Reviewing a helical minibinder against a bacterial cyclic nucleotide-binding protein

The surface to be covered on the target, a bacterial cyclic nucleotide-binding protein, is mostly helical. It runs from Leu86 and Leu87, through the loop residues Asp88 and Leu89, to His113, Val116, Phe123 and Tyr127, and on to Gly131, Ser135, Arg139 and Asp142. Much of it is greasy or aromatic, with polar and charged groups towards the Arg139 end. Proteins of this family typically sense small signalling molecules such as cyclic AMP. The structures and the binding effects described here are all computed: presumably reasonable guesses, not measurements.

Target sequence: MSRSRIAGLQRTPMFGAVSDQTLEFLLDRVDRREVKAGDYFFREGETGNSAYLLESGEASVLKDWCGQVHRLRGLSTGDCFGEVALLDLGKRSASIRADVDSDAIEIRAKDLHALVKRDPEQFALIYMNLGRELSRRLREADERLFRAHFEDHASLDGYAFEASKL

The binder is an 81-residue bundle of four helices. As it starts out, the model cannot place it on the target with confidence, so its side chains have no dependable contacts to describe. This design is the first baseline.

Starting binder sequence: GKKMTKEELRELIKELLERLEAAENEEEFEKVKRDALKDTYKKEGGNPEVMIYLYIIVYLYKFLGDKEIVLKIFDIFLENQ

The two are predicted to dock like this:
Amino acid sequence: MSRSRIAGLQRTPMFGAVSDQTLEFLLDRVDRREVKAGDYFFREGETGNSAYLLESGEASVLKDWCGQVHRLRGLSTGDCFGEVALLDLGKRSASIRADVDSDAIEIRAKDLHALVKRDPEQFALIYMNLGRELSRRLREADERLFRAHFEDHASLDGYAFEASKL
Amino acid sequence: GKKMTKEELRELIKELLERLEAAENEEEFEKVKRDALKDTYKKEGGNPEVMIYLYIIVYLYKFLGDKEIVLKIFDIFLENQ
């Protein structure tokens, strides 16, 4: 069970090259989150300090603009979401809704902080992996939207916005 | 925009860490952070990779409290790019 799960996690962007020992430590600390179809992992505007790794099911990234809800993208098994909260970058900038009954691992910032004393290199590797993935997503987004967010020092949670045409 | 070289990025990060280390309180720390983000945004035209790395470096320093460790880790990261 845990070895197959560990190998799966190491294939995700956030945990690339993270050691087996580090992932075993984290998996002993994290909680499972179950969300029924139509319910939310979290809503736009909420305070959060967790990322999630979707283990089964499907979810949608939703943004409310002027009273109209836009679907920015879909999430499938193996995708991480909410990871910007691990960077302490403000409130959730989008809602995540389960499209079918879904299960996820919840990884809280405090779970990663437990690595600081244990293995600061692994702690930093995870955050650098996050930075690489966020950079990739922002390069794919409209450059004009990106500039607006950084000029206001706005949250990076919105970095994946397509021009509302998702 | 023209992409920053690895050497330029490393020097930017080193200078940022020196300024963060010199901050005597939370107000000064946040000012250093804001100034670095603002200056880099203007200079780099909002390059998302550079901006995100600045955010990550500030976060790592805040938690680890040691610029030499953060710089060492950043060097390892650059080698694996």

The first variant carries P48Y, E49L, I52T and L64F, all on helix 3. Versus the baseline, it is probably the stronger binder, and its four substitutions carry forward. The pose is now confident. Tyr48 lies against the target's Ser135, Leu138, Arg139 and Asp142 and hydrogen-bonds to Asp142. Leu49 covers Arg132 and Ser135, while its backbone hydrogen-bonds to Ser135. The Thr52 side chain hydrogen-bonds to the backbone of Gly131 and also meets Leu134, Ser135 and Phe161. Phe64 sits against His113, Val116 and Phe123. The new aromatic rings plausibly help by adding contact surface, but the four changes arrive together and none can be credited alone.

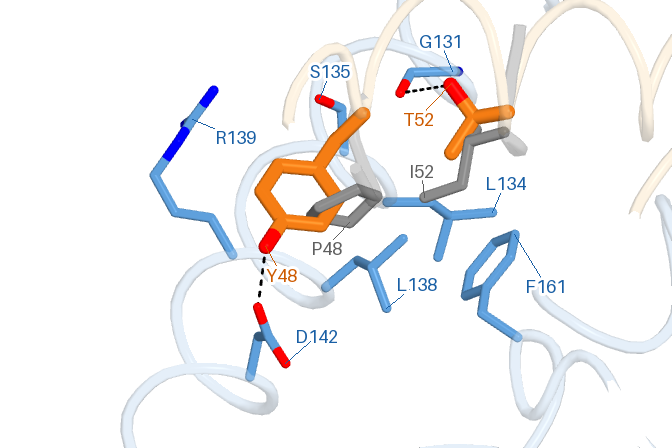
P48Y and I52T near target residues Gly131, Leu134, Ser135, Leu138, Arg139, Asp142 and Phe161, with the old side chains in gray, the new ones in orange and the target in blue. Here and below, any dashes link polar atoms that lie close in one sampled model; some don't hold up in repeat predictions, and the text doesn't count them.

Another variant combines K38L on helix 2 with Y59I on helix 3. Its binding to the target is expected to decrease greatly relative to the baseline, which stays as it is. Lys38 has no lasting contact with the target. Tyr59 does: its side chain hydrogen-bonds to the backbone of Leu86, and it rests on Leu87 and Tyr127. The variant loses its confident pose, so there are no new contacts to compare. Isoleucine has neither a hydroxyl nor a ring, which may explain the loss, though K38L is not ruled out.

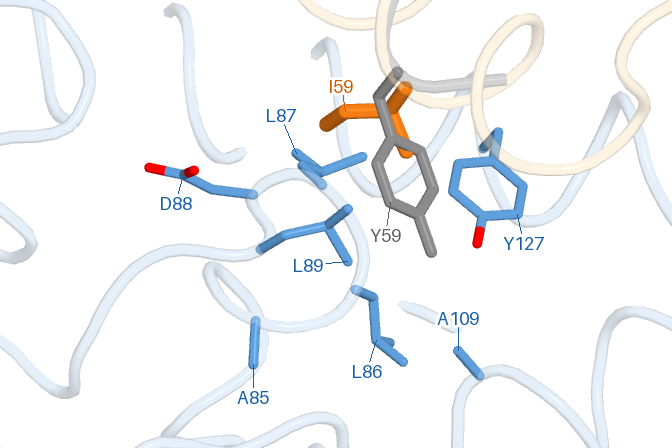
Y59I, laid onto the earlier design's pose, near target residues Ala85, Leu86, Leu87, Asp88, Leu89, Ala109 and Tyr127.

I69F is a single substitution on helix 4. With it, the binder is expected to bind less tightly, and the baseline is kept. Ile69 makes only marginal contact with the target's Val116, and the pose becomes unreliable once phenylalanine is there. The larger ring may be hard to accommodate, but so slight a contact explains little by itself.

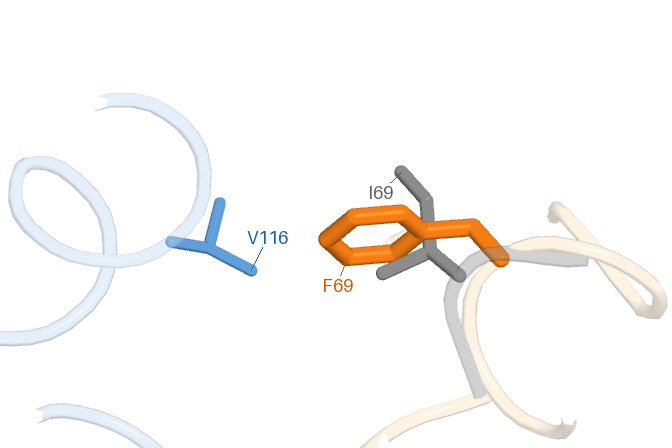
I69F, laid onto the earlier design's pose, near target residue Val116.

The next variant brings together A22K on helix 1, Y59Q and F63I on helix 3, and K67A on helix 4. Versus the baseline, it is probably much the weaker binder, and none of the four is kept. Ala22 and Lys67 do not touch the target steadily. Phe63 lies against the target's His113, and Tyr59 holds its place at Leu86, Leu87 and Tyr127. No reliable pose remains to show what replaces these contacts. Glutamine is polar but lacks tyrosine's ring, a possible reason for the loss, although the mixture cannot settle it.

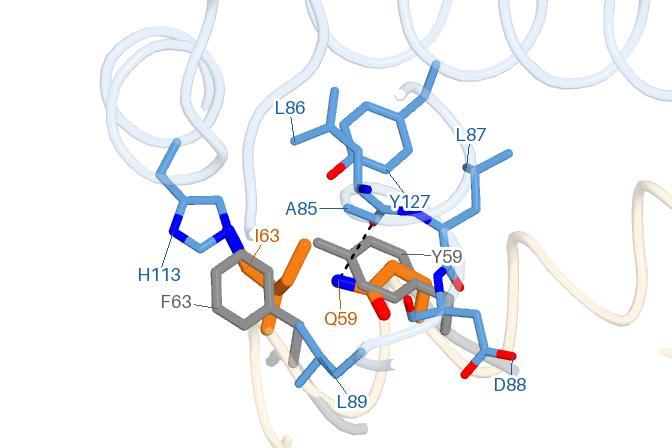
Y59Q and F63I near target residues Ala85, Leu86, Leu87, Asp88, Leu89, His113 and Tyr127.

L49Y, Y59M and L60E on helix 3 are then joined by F77M on helix 4. Once this variant is considered, binding is expected to fall far below the baseline, which is retained. All four positions meet the target: Leu49 at Arg132 and Ser135, Tyr59 at Leu86, Leu87 and Tyr127, Leu60 at Phe123 and Tyr127, and Phe77 at Ala124, Tyr127 and Met128. The interface can no longer be modelled with confidence. One likely contributor is the glutamate, which puts a charge beside the aromatic Phe123 and Tyr127, but the loss belongs to the group.

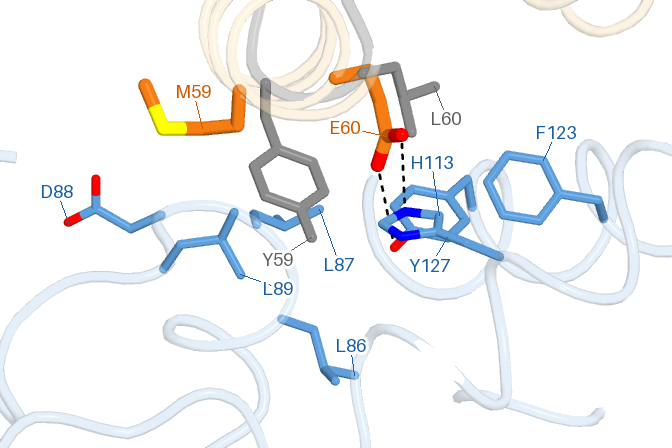
Y59M and L60E near target residues Leu86, Leu87, Asp88, Leu89, His113, Phe123 and Tyr127.

A further variant holds R34N on helix 2, T52V and F63I on helix 3, and K72A on helix 4. With these, the binder is expected to bind much less tightly, so the baseline does not change. Arg34 is clear of the target. Thr52 reaches Gly131, Leu134, Ser135 and Phe161, Phe63 meets His113, and Lys72 lies along Pro120. The new pose is not dependable. Valine is close to threonine in size but cannot make the side-chain hydrogen bond to Gly131, which may matter here, though the other changes could also be responsible.

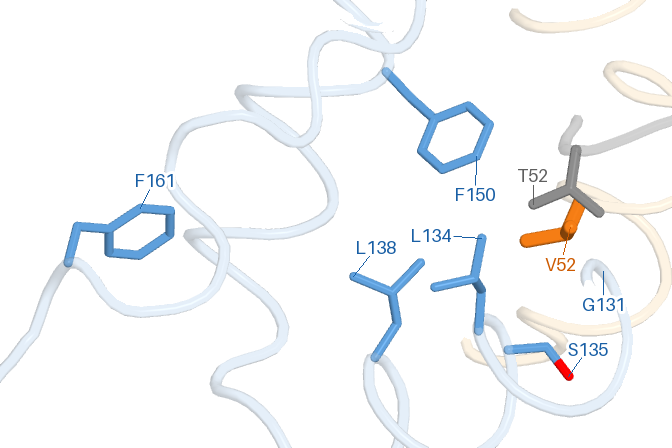
T52V near target residues Gly131, Leu134, Ser135, Leu138, Phe150 and Phe161.

K38M on helix 2 is paired with L60E on helix 3. Versus the baseline, this variant is probably the weaker binder by a wide margin, and neither substitution is adopted. Lys38 again has no lasting target contact, whereas Leu60 sits against the target's Phe123 and Tyr127. The pose is lost to confidence. Trading a greasy side chain for a charged one against two aromatic residues is the likelier cause, but the pair is not separated.

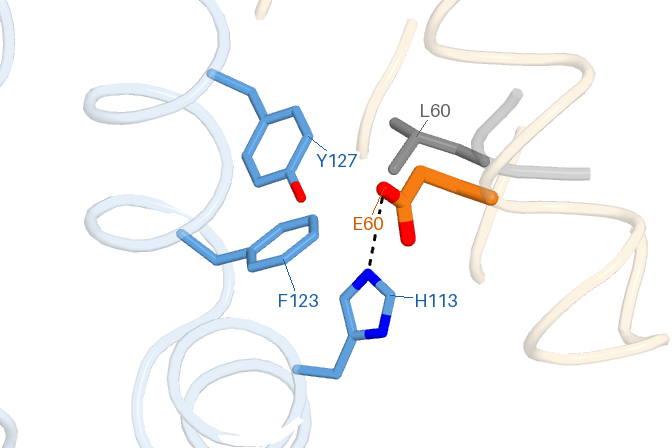
L60E near target residues His113, Phe123 and Tyr127.

R34F on helix 2 and Y53F on helix 3 come as a pair. Once this variant is considered, binding is expected to decrease relative to the baseline, which remains in place. Arg34 does not engage the target, and Tyr53 only grazes Met128, Gly131 and Arg132. With no trustworthy pose for the variant, these light contacts do not explain the result. Y53F removes just a hydroxyl, while R34F swaps a charge for a greasy ring, and either could matter.

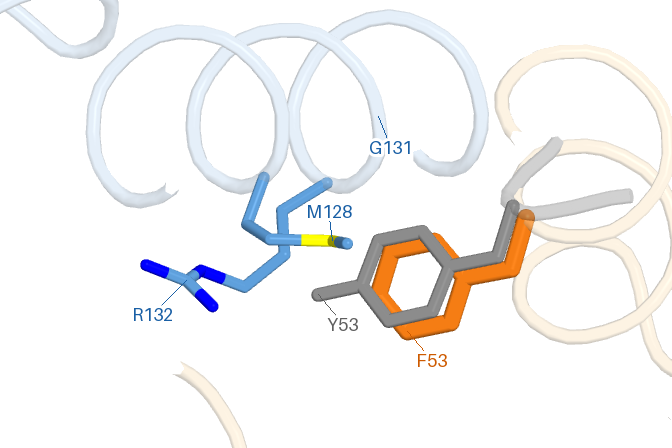
Y53F near target residues Met128, Gly131 and Arg132.

Four helix 3 substitutions, Y48R, T52E, Y53H and Y59E, make up another variant. With them, the binder is expected to bind far less tightly, and the baseline stands. Tyr48 gives up its place at Ser135, Leu138, Arg139 and Asp142, Thr52 its place at Gly131, and Tyr59 its place at Leu86, Leu87 and Tyr127; Tyr53 has less to lose. No confident arrangement takes over. Arginine and glutamate bring charge without the aromatic rings of Tyr48 and Tyr59, a probable part of the problem that cannot be assigned to one position.

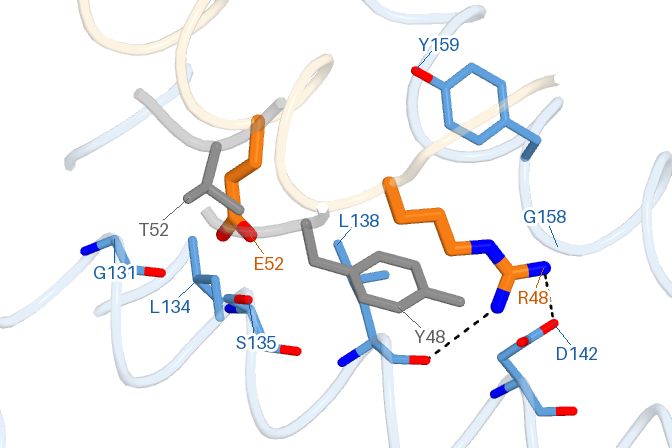
Y48R and T52E near target residues Gly131, Leu134, Ser135, Leu138, Asp142, Gly158 and Tyr159.

K38M returns, this time with Y48F on helix 3. Versus the baseline, the variant is probably a much weaker binder, and it is set aside. Lys38 has no steady partner on the target. Tyr48 covers Ser135, Leu138, Arg139 and Asp142 and hydrogen-bonds to Asp142. Phenylalanine keeps the ring but has no hydroxyl for that bond, which may be why the pose is no longer secure. K38M still shares the result.

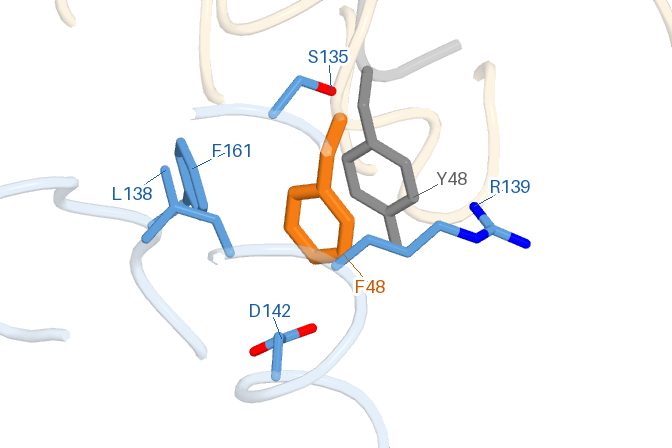
Y48F near target residues Ser135, Leu138, Arg139, Asp142 and Phe161.

K33L on helix 2, L49W and F63S on helix 3, and F77L on helix 4 form the next combination. Once it is considered, binding is expected to drop well below the baseline, which is unchanged. Lys33 stands away from the target. Leu49 meets Arg132 and Ser135, Phe63 meets His113, and Phe77 meets Ala124, Tyr127 and Met128. The model finds no firm replacement for these contacts. Serine and leucine are smaller than the phenylalanines they replace and probably cover less of the target, but L49W and K33L may contribute.

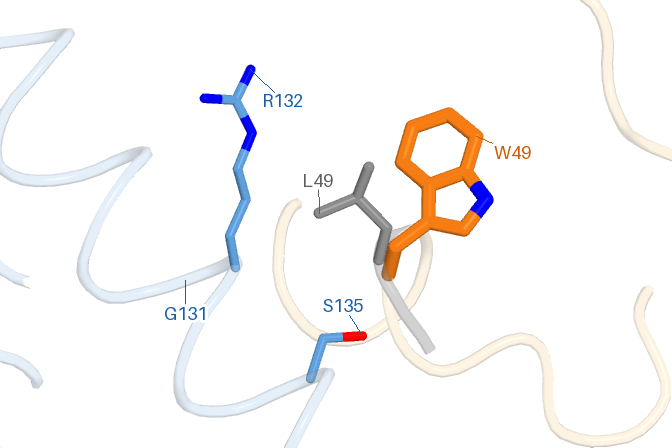
L49W near target residues Gly131, Arg132 and Ser135.

L37R on helix 2 is combined with Y48K on helix 3. With both, the binder is expected to bind much less tightly, and the baseline holds. Leu37 rests on the target's Leu166, and Tyr48 occupies its usual place beside Leu138, Arg139 and Asp142. Neither contact can be traced with confidence in the variant. Arginine sets a charge against a greasy leucine, and lysine lacks tyrosine's ring; either change, or both, could account for the loss.

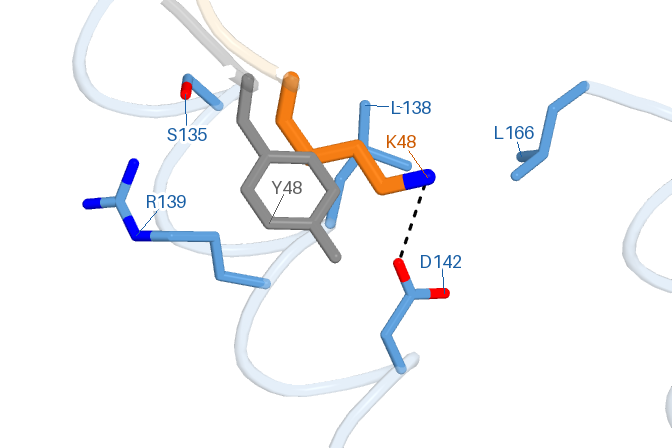
Y48K near target residues Ser135, Leu138, Arg139, Asp142 and Leu166.

Y59Q now appears by itself. Versus the baseline, the variant is probably far the weaker binder, and Tyr59 is kept. This result belongs to one position on helix 3, where tyrosine hydrogen-bonds to the backbone of the target's Leu86 and rests on Leu87 and Tyr127. The confident pose disappears. Since glutamine is itself able to hydrogen-bond, the missing aromatic ring is the more likely reason.

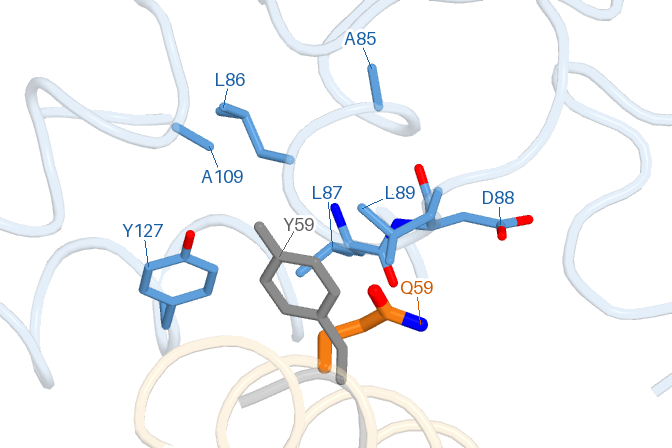
Y59Q, laid onto the earlier design's pose, near target residues Ala85, Leu86, Leu87, Asp88, Leu89, Ala109 and Tyr127.

K62E on helix 3 accompanies N80V near the end of helix 4. Once this variant is considered, binding is expected to decrease sharply relative to the baseline, which is kept. Lys62 has no lasting contact with the target, while Asn80 lies against Met128. The variant has no dependable pose. Valine beside methionine is not an obvious mismatch, and K62E reverses a charge away from the modelled contacts, so the contacts leave this loss unexplained.

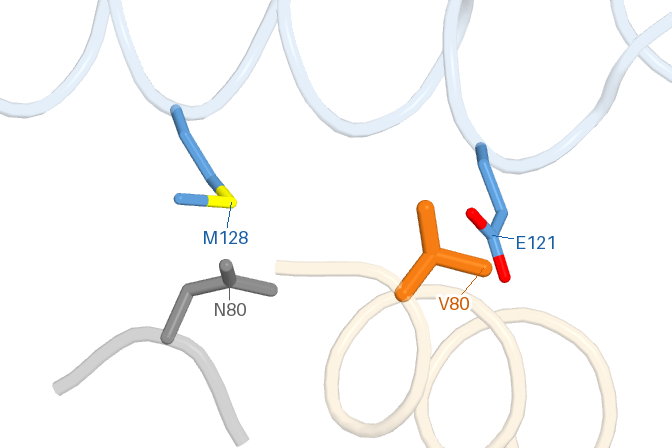
N80V, laid onto the earlier design's pose, near target residues Glu121 and Met128.

E15D on helix 1 is paired with Q81M in the tail. With these, the binder is expected to bind much more tightly, and both substitutions join the baseline. Neither Glu15 nor Asp15 has a steady target contact. Gln81 brushes Met128 and Arg132, and Met81 does not hold even that. The gain therefore has no explanation in the direct contacts, and the pair leaves open which change matters.

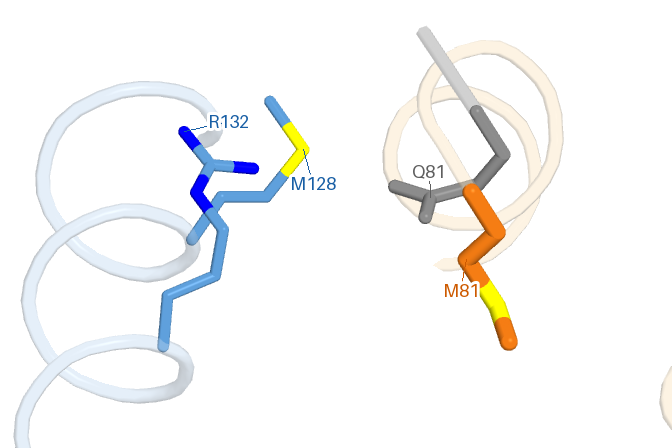
Q81M near target residues Met128 and Arg132.

T52Q and Y55Q, both on helix 3, are made on this updated baseline. Versus it, the variant is probably much the weaker binder, and neither is taken forward. Thr52 now sits against the target's Gly131, and Tyr55 against Leu87 and Leu89. Confidence in the pose is lost. Glutamine at 55 offers no ring to cover the two leucines, a reasonable suspect, but the longer side chain at 52 may be at fault too.

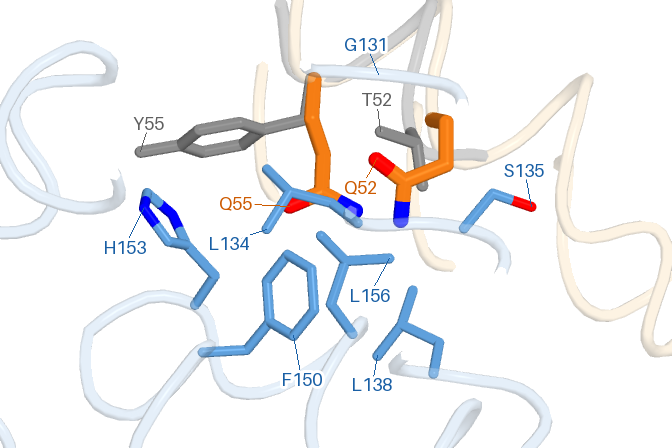
T52Q and Y55Q, laid onto the earlier design's pose, near target residues Gly131, Leu134, Ser135, Leu138, Phe150, His153 and Leu156.

F63I is tried alone, on helix 3. Once it is considered, binding is expected to increase relative to the baseline, and Ile63 is carried forward. Phe63 and Ile63 both rest against the target's His113, while the nearby Tyr59 gives up its own contact with that histidine. The smaller side chain may simply fit better here, but the contact list, which is no longer than before, does not show why.

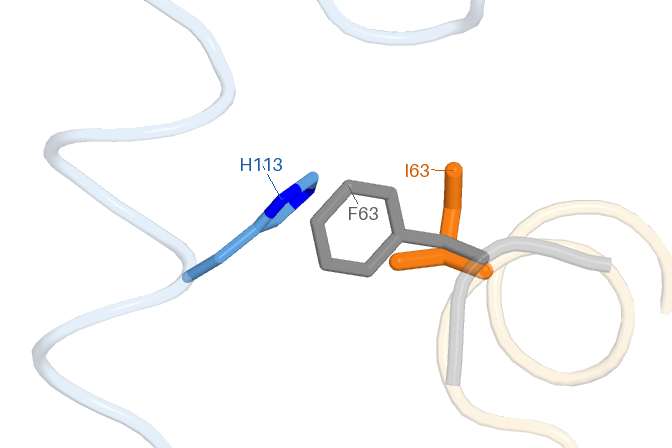
F63I near target residue His113.

The best design therefore carries P48Y, E49L, I52T, L64F, E15D, Q81M and F63I. It is predicted to bind far better than the starting design, with a confident interface.

Final binder sequence: GKKMTKEELRELIKDLLERLEAAENEEEFEKVKRDALKDTYKKEGGNYLVMTYLYIIVYLYKIFGDKEIVLKIFDIFLENM

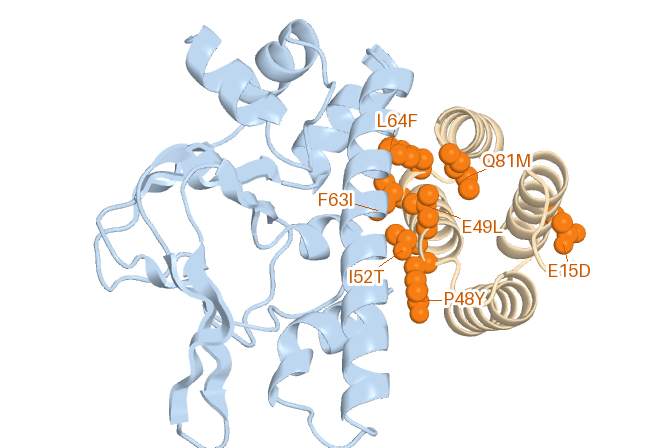
The whole final complex, with the target in pale blue, the binder in pale orange and the side chains that differ from the start as orange spheres.

For this target, the predictions favor a binder whose third helix carries most of the interface, with the fourth helix in support. The clearest requirement is Tyr59, at the target's Leu86, Leu87 and Tyr127: glutamine alone is predicted to cost a great deal, and isoleucine, methionine and glutamate appear only in losing combinations. Tyr48 looks similar, at Leu138, Arg139 and Asp142. Phenylalanine, lysine and arginine all fail there in company, which suggests that both the ring and the hydroxyl are worth keeping.

Between them, a small threonine at 52 suits the site by Gly131; valine, glutamine and glutamate there all belong to losing variants. Leucine is the favored choice at 49, with tyrosine and tryptophan seen only in losing mixtures. Tyr55 is best left aromatic against Leu87 and Leu89, with the caution that its one replacement is tested alongside another change.

Around His113, Phe123 and Tyr127, the site favors greasy side chains: Leu60, Phe64 and, on helix 4, Phe77. Glutamate at 60 is one to avoid, since both variants containing it are predicted to lose badly. Position 63 prefers isoleucine to phenylalanine when tested alone on the later baseline; the earlier losses that include F63I come with other changes, among them Y59Q, which is damaging by itself. Ile56, Ile73 and Ile76 also line the modelled interface, but no substitution tests them. Ile69 is better not enlarged to phenylalanine, even though it hardly meets the target.

Two cautions remain. The E15D and Q81M pair is expected to help greatly without any steady target contact, so contacts alone are an incomplete guide. And most losses come from combinations, so single substitutions at 48, 49, 52, 55, 60 and 77 would teach the most.